Design review of a minibinder against D-glycero-beta-D-manno-heptose 1-phosphate adenylyltransferase

The target is D-glycero-beta-D-manno-heptose 1-phosphate adenylyltransferase from Flavobacteriales.

Target sequence: MSNAKIISLSQAEMDAEHWKSNGKTVVFTNGVFDIMHKGHCQYLKEASKMGDRLIIGLNSDASVKRLGKGDKRPINDQDARAFVLSCLYFIDAIVVFDQDTPLEIIQVIKPNILVKGGDYYESETDKSSDKYIVGSDIVKEEGGKVRTIDLVEGYSTTSIIEKMKNG

Starting binder sequence: DEDELEELYLELFADFLQIVMKTYENNNMDEEEREKFEEFVEELALKFDEAFEEFKKLEKEKKQ

A model of the two together, with the target as the first chain:
Amino acid sequence: MSNAKIISLSQAEMDAEHWKSNGKTVVFTNGVFDIMHKGHCQYLKEASKMGDRLIIGLNSDASVKRLGKGDKRPINDQDARAFVLSCLYFIDAIVVFDQDTPLEIIQVIKPNILVKGGDYYESETDKSSDKYIVGSDIVKEEGGKVRTIDLVEGYSTTSIIEKMKNG
Amino acid sequence: DEDELEELYLELFADFLQIVMKTYENNNMDEEEREKFEEFVEELALKFDEAFEEFKKLEKEKKQ
């Protein structure tokens, strides 16, 4: 009962190279995705629209525990988190990683578009900054792009303020 | 319109996935039970996607 979307890093490397060689734009994002809600689904759908194939780097249980988010995290084990993600039709591959950051998986996959959410800055170059996107320099050096997506469902303070000013 | 339909679909599907996650959290499924559960969920997810594609077709036909 293996899930075809949940693959090894080596398989993801081969798939990404195959897709890119056929003119497909490969999008990559990563996360824990422990408690999925509509905001996460919208975020992932928006990421998928940026290209032709969406690859998710998913933190392993061990990786999550080392991030220091608390002893109760992750609430759902990595197999459950991967399975839930795999139910989304617009996700093409899911790769579980054990490292503390997605740097190594990004180096292997070499996505055309690296996507992050929240308060990260696409242009941030200071690697010690809270706003720096791991792997962004590598992706840009390879000719790729880095993008951000708001995690708030259109109710962000910025979005509300813009509607008030323009409306 | 089609964008509004997609947003409603994602909202409903996210709620469905939350039920799936809650089922994992609340149940001590063995490997066989978990496989059967996941097969059932995959089948429902596929049906949900097929229905959504059909609704999008009907929406386009109305605009023409």

All structures, and the effects of every sequence change, are computed rather than measured.

1. Computed for E38R, E42R and F52P: much weaker binding than the starting binder, which remains the reference. All three sit in binder helix 2. R38 keeps the contact with target F83 and adds C87, but R42 leaves F83 and brings its positive charge near target K5. The binder shifts, loosening helix 1 from target K45 and Y89. Charge repulsion and a helix-breaking proline are both plausible causes.

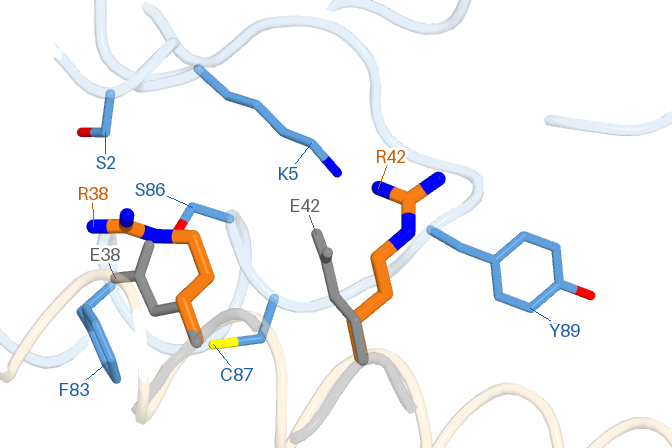
E42R and E38R near target K5, F83 and C87, with the old binder laid onto the new pose; old side chains are gray, new ones orange and target residues blue. Each close-up shows one of several predicted models, with close polar atoms joined by dashes; the description keeps to bonds found in a majority of the models.

2. Given Y9L and M21V in helix 1, the variant is expected to fall short of the reference in binding. L9 loses the tyrosine's contact with target Y89, while V21 keeps target I35 and V84 but no longer reaches M36. The shorter side chains probably cover less surface, and new helix 2 contacts with target C87 and Y89 do not compensate.

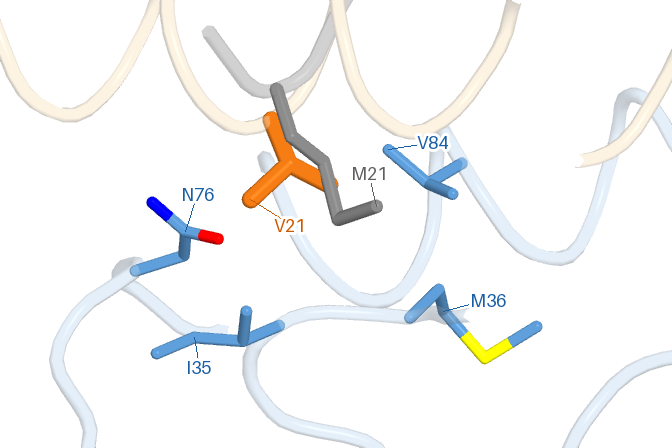
M21V near target I35, M36 and V84, with the old binder laid onto the new pose.

3. The L17M, M21L and E42S variant gains predicted affinity and becomes the reference. In helix 1, M17 keeps target V84 and C87 but leaves L88, and L21 trades target M36 for N76 while retaining I35 and V84. S42 only grazes target F83, where the glutamate rested. The hydrophobic pair may fit better around target V84, though no single replacement can take the credit.

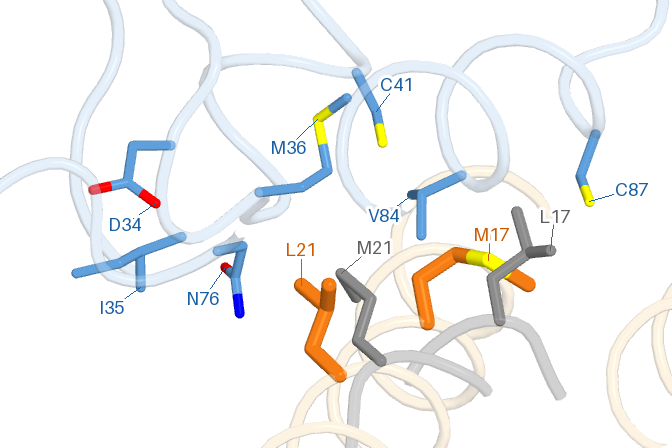
M21L and L17M near target I35, N76, V84 and C87.

4. If E6K, L10F and F52Q go ahead, the reference is predicted to be the better binder by far. The variant cannot be placed reliably on the target. In the reference, binder E6 forms salt bridges with target K45 and K49, and L10 nestles among target C41, Q42, K45 and F90. A lysine facing lysines and a bulky ring in the leucine's place could each do harm.

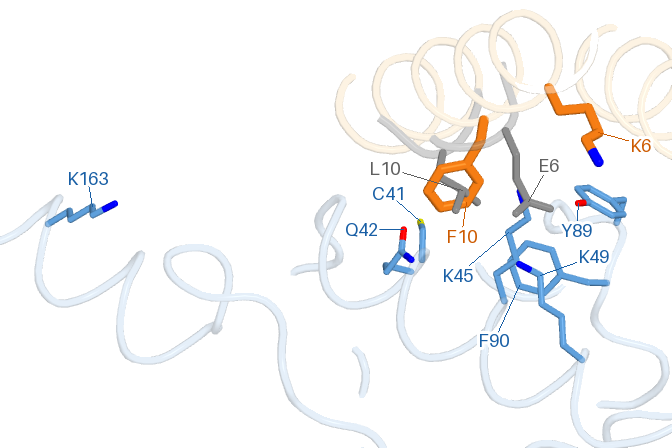
L10F and E6K with target C41, Q42, K45, K49 and F90.

5. Against the target, the Y9M, L10F and D49Y form is predicted to perform worse than the reference. F10 keeps the leucine's neighbors and Y49 stays against target Y89, but M9 loses hold of that ring. Binder E6 also loses its salt bridge to target K49, so a looser start to helix 1 may explain the decline.

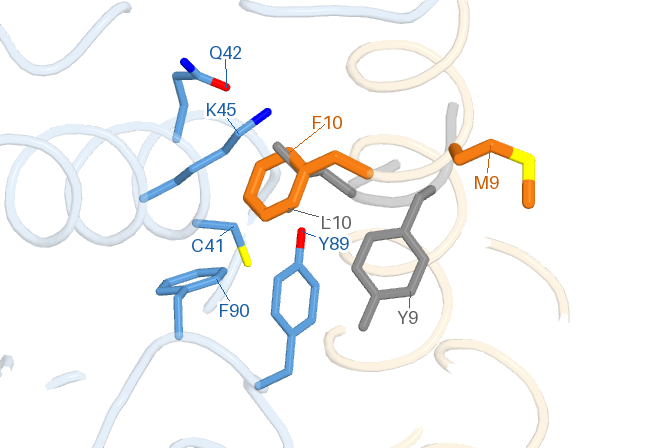
L10F and Y9M near target Q42, K45, Y89 and F90.

6. Introduced into this binder, E6I and Y24P are a large setback for predicted binding, and no dependable pose emerges. Isoleucine cannot pair with target K45 and K49 as the glutamate does. Proline removes the ring that lies against target A80 and F83 and, lacking a backbone amide hydrogen, probably distorts helix 1.

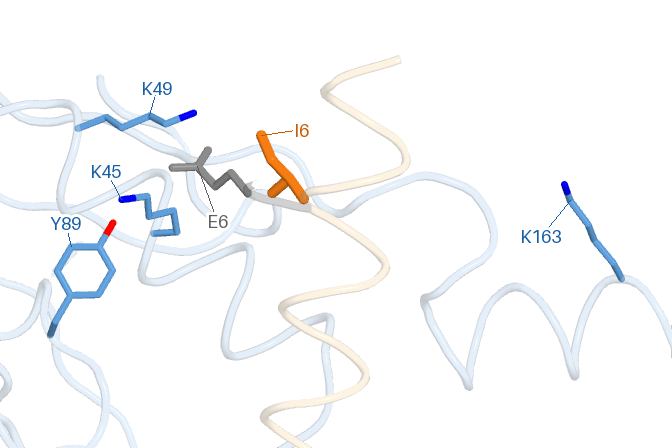
E6I with target K45, K49 and Y89.

7. Computed for E4R and V41P: much weaker binding, with the binder's placement uncertain. In the reference, E4 has no lasting target contact, whereas V41 rests on target F83. A proline in the middle of helix 2 is the likelier cause, although this round does not separate the replacements.

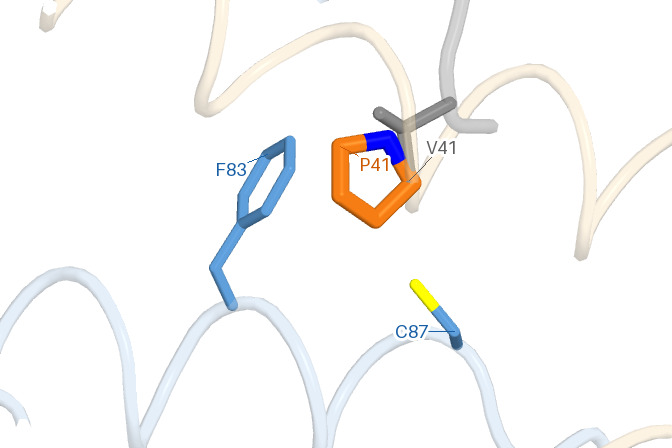
V41P with target F83 and C87.

8. Given E38F and D49N in helix 2, binding is expected to fall far short of the reference. F38 adds target A80 to its contact with F83, and N49 keeps target Y89 while hydrogen bonding to the backbone of C87. Binder Y24 loses target F83, perhaps crowded by the new ring, but the contacts mostly show gains and do not explain so large a drop.

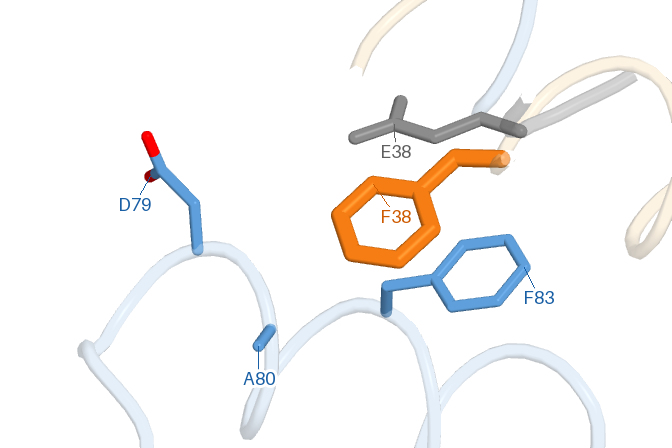
E38F near target D79, A80 and F83.

9. The E4K, L10V and E38Q variant loses much of its predicted affinity and has no trustworthy pose. Valine may be too short to span target C41, Q42, K45 and F90 as binder L10 does, and it favors helices less. The other replacements make the binder more positive, which may suit the target's lysines poorly.

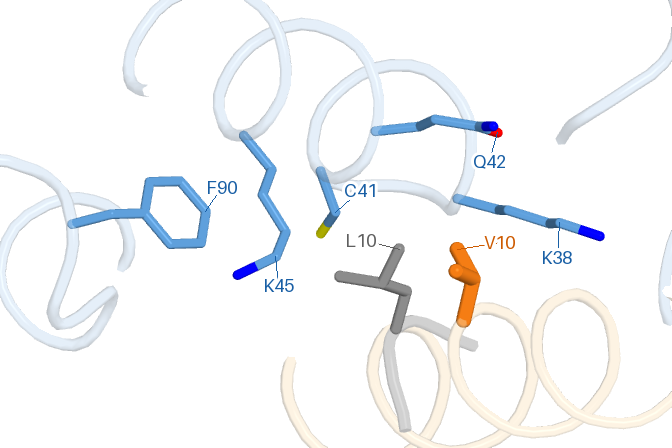
L10V with target C41, Q42, K45 and F90.

10. If L21F and D49E go ahead, the reference is expected to remain the better binder. F21 keeps target N76 and V84 but exchanges I35 for A80, and binder M17 loses target C87. E49 preserves both the charge and the contact with target Y89, so suspicion falls more on the ring, which may be too bulky here.

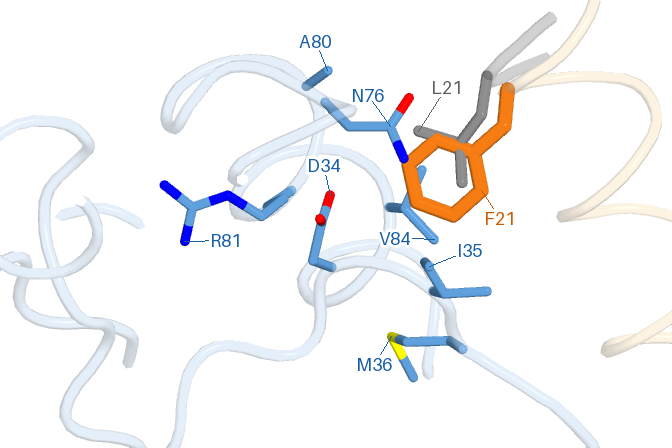
L21F near target I35, N76, A80 and V84.

11. The F13Q, Y24S and S42N form is predicted to perform far worse than the reference, and its position on the target is unresolved. In the reference, F13 covers target C87 and L88, Y24 covers target A80 and F83, and S42 makes little contact. Swapping both rings for smaller polar groups probably strips helix 1 of needed hydrophobic surface.

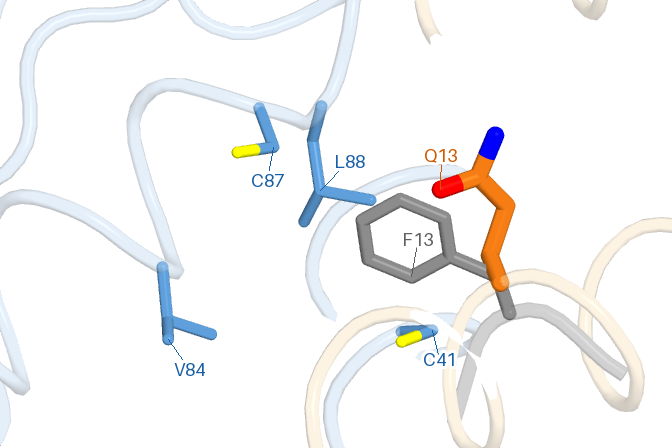
F13Q with target C41, V84, C87 and L88.

12. Introduced together, E25K and F52Y are a predicted improvement for binding, and the variant becomes the reference. At the end of helix 1, K25 gives up a hydrogen bond to target N76 and lies against I75. In helix 2, Y52 settles on target Y89, which the phenylalanine only brushed. Binder E7 also gains a salt bridge to target K38. Either end of the interface could supply the benefit.

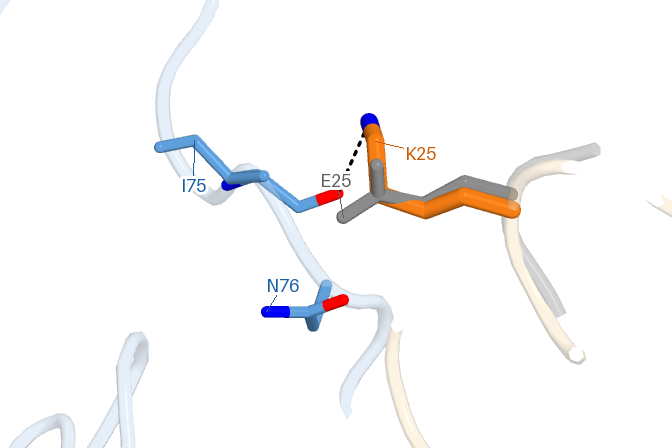
E25K near target I75 and N76.

13. Computed for F13M and M17V: essentially unaltered binding, so the reference stays. M13 keeps target L88 but loses C87, while V17 keeps target V84 and exchanges C87 for M36. Binder V20 closes onto target V84. This stretch of helix 1 seems able to rearrange its hydrophobic packing at little net cost.

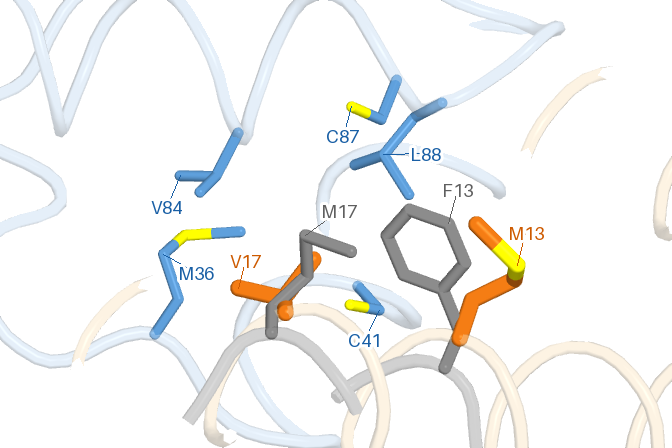
M17V and F13M near target M36, V84, C87 and L88.

14. Given A14R, L21D and Y24F, the variant is expected to bind far less well than the reference, and no reliable complex is found. In the reference, the small A14 sits against target H37 and K38, where arginine would add bulk and like charge. Aspartate in place of binder L21 would press a charge against nonpolar target A80 and V84. Either looks more disruptive than losing the tyrosine's hydroxyl.

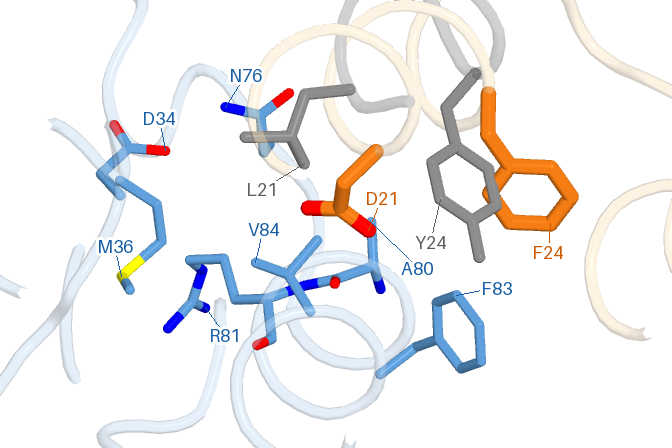
L21D and Y24F near target N76, A80, F83 and V84, with the variant laid onto the earlier design's pose.

15. The M17T and D49Q variant loses predicted affinity. T17 keeps target V84 and hydrogen bonds to the backbone of M36, but gives up C87. Q49 stays on target Y89 without the aspartate's charge. The new bond may not repay the cost of burying a polar group, though position 49 could also contribute.

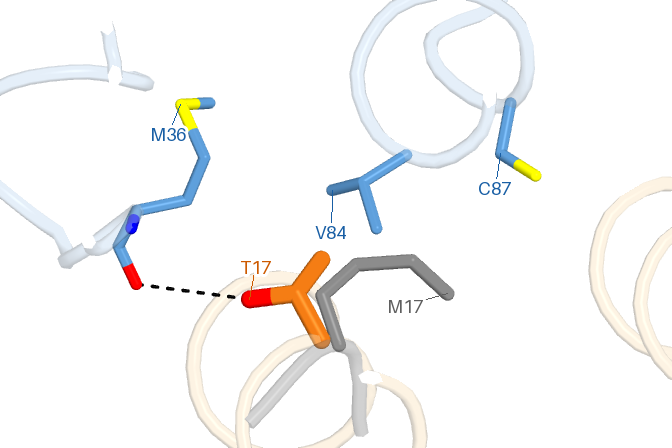
M17T near target M36, V84 and C87.

16. If L10I and V20I go ahead, the reference is predicted to be much the better binder. I20 firms up the valine's faint contact with target F83 and V84, but I10 no longer reaches target F90. Binder M17 moves from target C87 to C41, and binder L21 loses target A80. Even these modest changes in shape may unsettle the seating of helix 1.

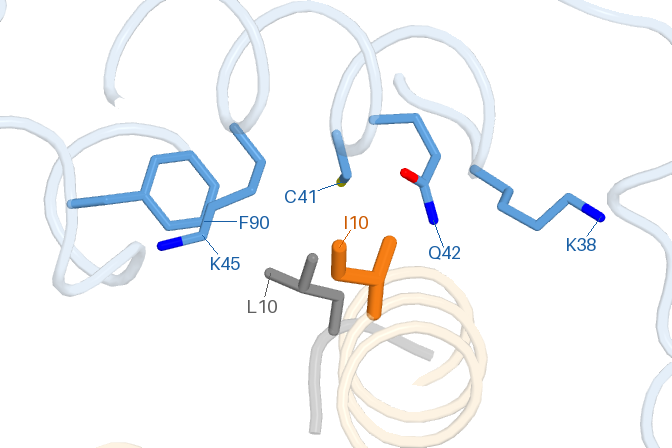
L10I near target C41, Q42, K45 and F90.

17. Against the target, the F13M and Y24L form is predicted to perform better than the reference, and it takes over that role. M13 keeps target L88 and releases C87, while L24 keeps target A80 and releases F83. Binder M17 shifts from target C87 to L88, and binder V20 gains target V84. Slimmer side chains may let helix 1 settle more closely. F13M also appears in the neutral round 13, but with a different partner, so its own effect is unknown.

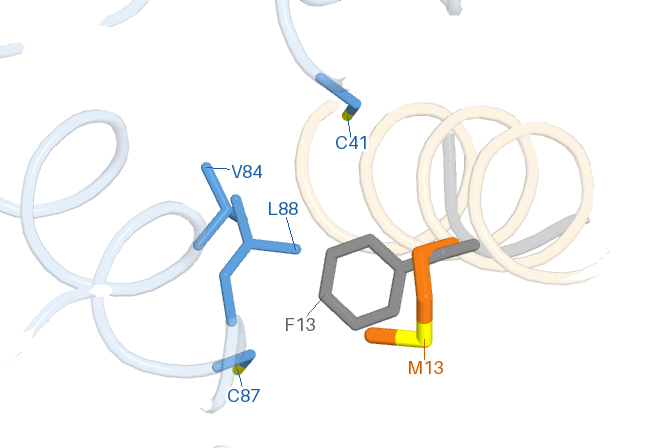
F13M near target C41, V84, C87 and L88.

18. Introduced into this binder, E6D, E35F and E38W are a major setback for modelled binding. D6 keeps its charge yet loses target K45 and K49, possibly for lack of reach. F35 rests on target M1 instead of hydrogen bonding to its backbone, and W38 adds target N3 and a hydrogen bond to S86 alongside F83. The binder moves, parting Y9 from target Y89 and L10 from target F90, so helix 2 may gain at the expense of helix 1.

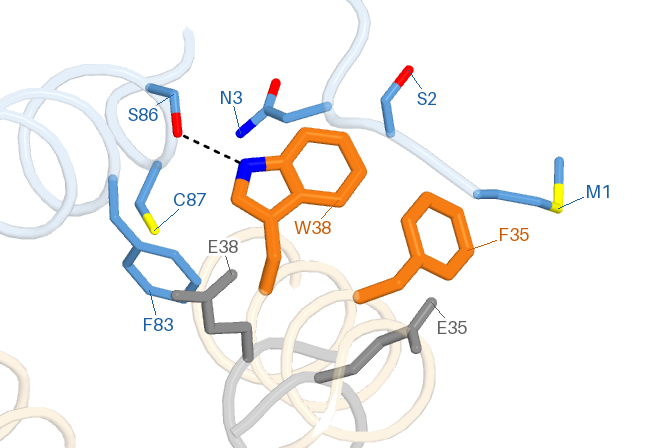
E38W and E35F near target M1, N3, F83 and S86.

19. Computed for L21Y and R34K: much weaker binding, so neither is kept. Y21 retains the leucine's partners, adds target M36 and hydrogen bonds to the backbone of target F33. In helix 2, K34 loses the arginine's salt bridge to target D77. That loss, an oversized ring at binder position 21, or both may outweigh the added contacts.

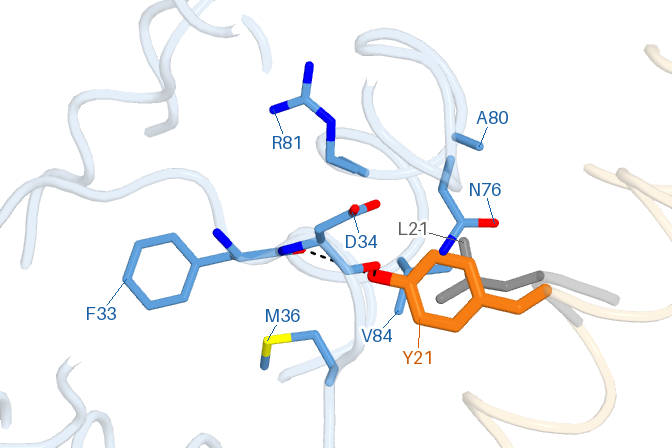
L21Y near target F33, M36, N76, A80 and V84.

The best design overall comes from round 17. It carries F13M, L17M, M21L, Y24L, E25K, E42S and F52Y, and is predicted to bind far better than the start, with a confidently modelled interface.

Final binder sequence: DEDELEELYLELMADFMQIVLKTLKNNNMDEEEREKFEEFVSELALKFDEAYEEFKKLEKEKKQ

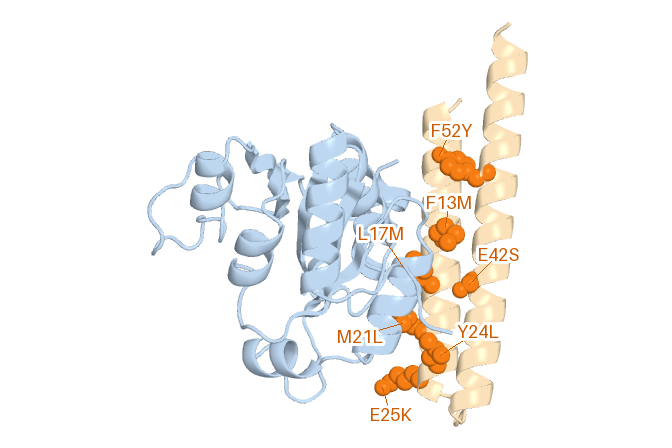
The whole final complex, with the target pale blue, the binder pale orange and side chains that differ from the start as orange spheres.

The predictions favor a hydrophobic stripe of mostly medium-sized side chains along binder helix 1. Leucine is preferred at position 10, against target C41 and F90, and at position 21, against target A80 and V84. Methionines at 13 and 17 and leucine at 24 suit the surface from target L88 to A80, with some latitude at 13 and 17. A small A14 fits beside target H37 and K38.

Around that stripe, they favor binder E6 beside target K45 and K49, and R34 opposite target D77, while binder E7 and E11 pair with target K38 and binder K25 lies on target I75. Binder Y9, D49 and Y52 gather around target Y89, and binder E38 and V41 rest on target F83. Because replacements always come in groups, each preference is an inference.

The predictions disfavor prolines in either helix, positive charges facing target lysines, polar groups in the stripe, β-branched residues at binder position 10, and aromatic rings at 10, 21 or 38. Added contacts alone are a poor guide, since several variants gain them and still lose predicted affinity.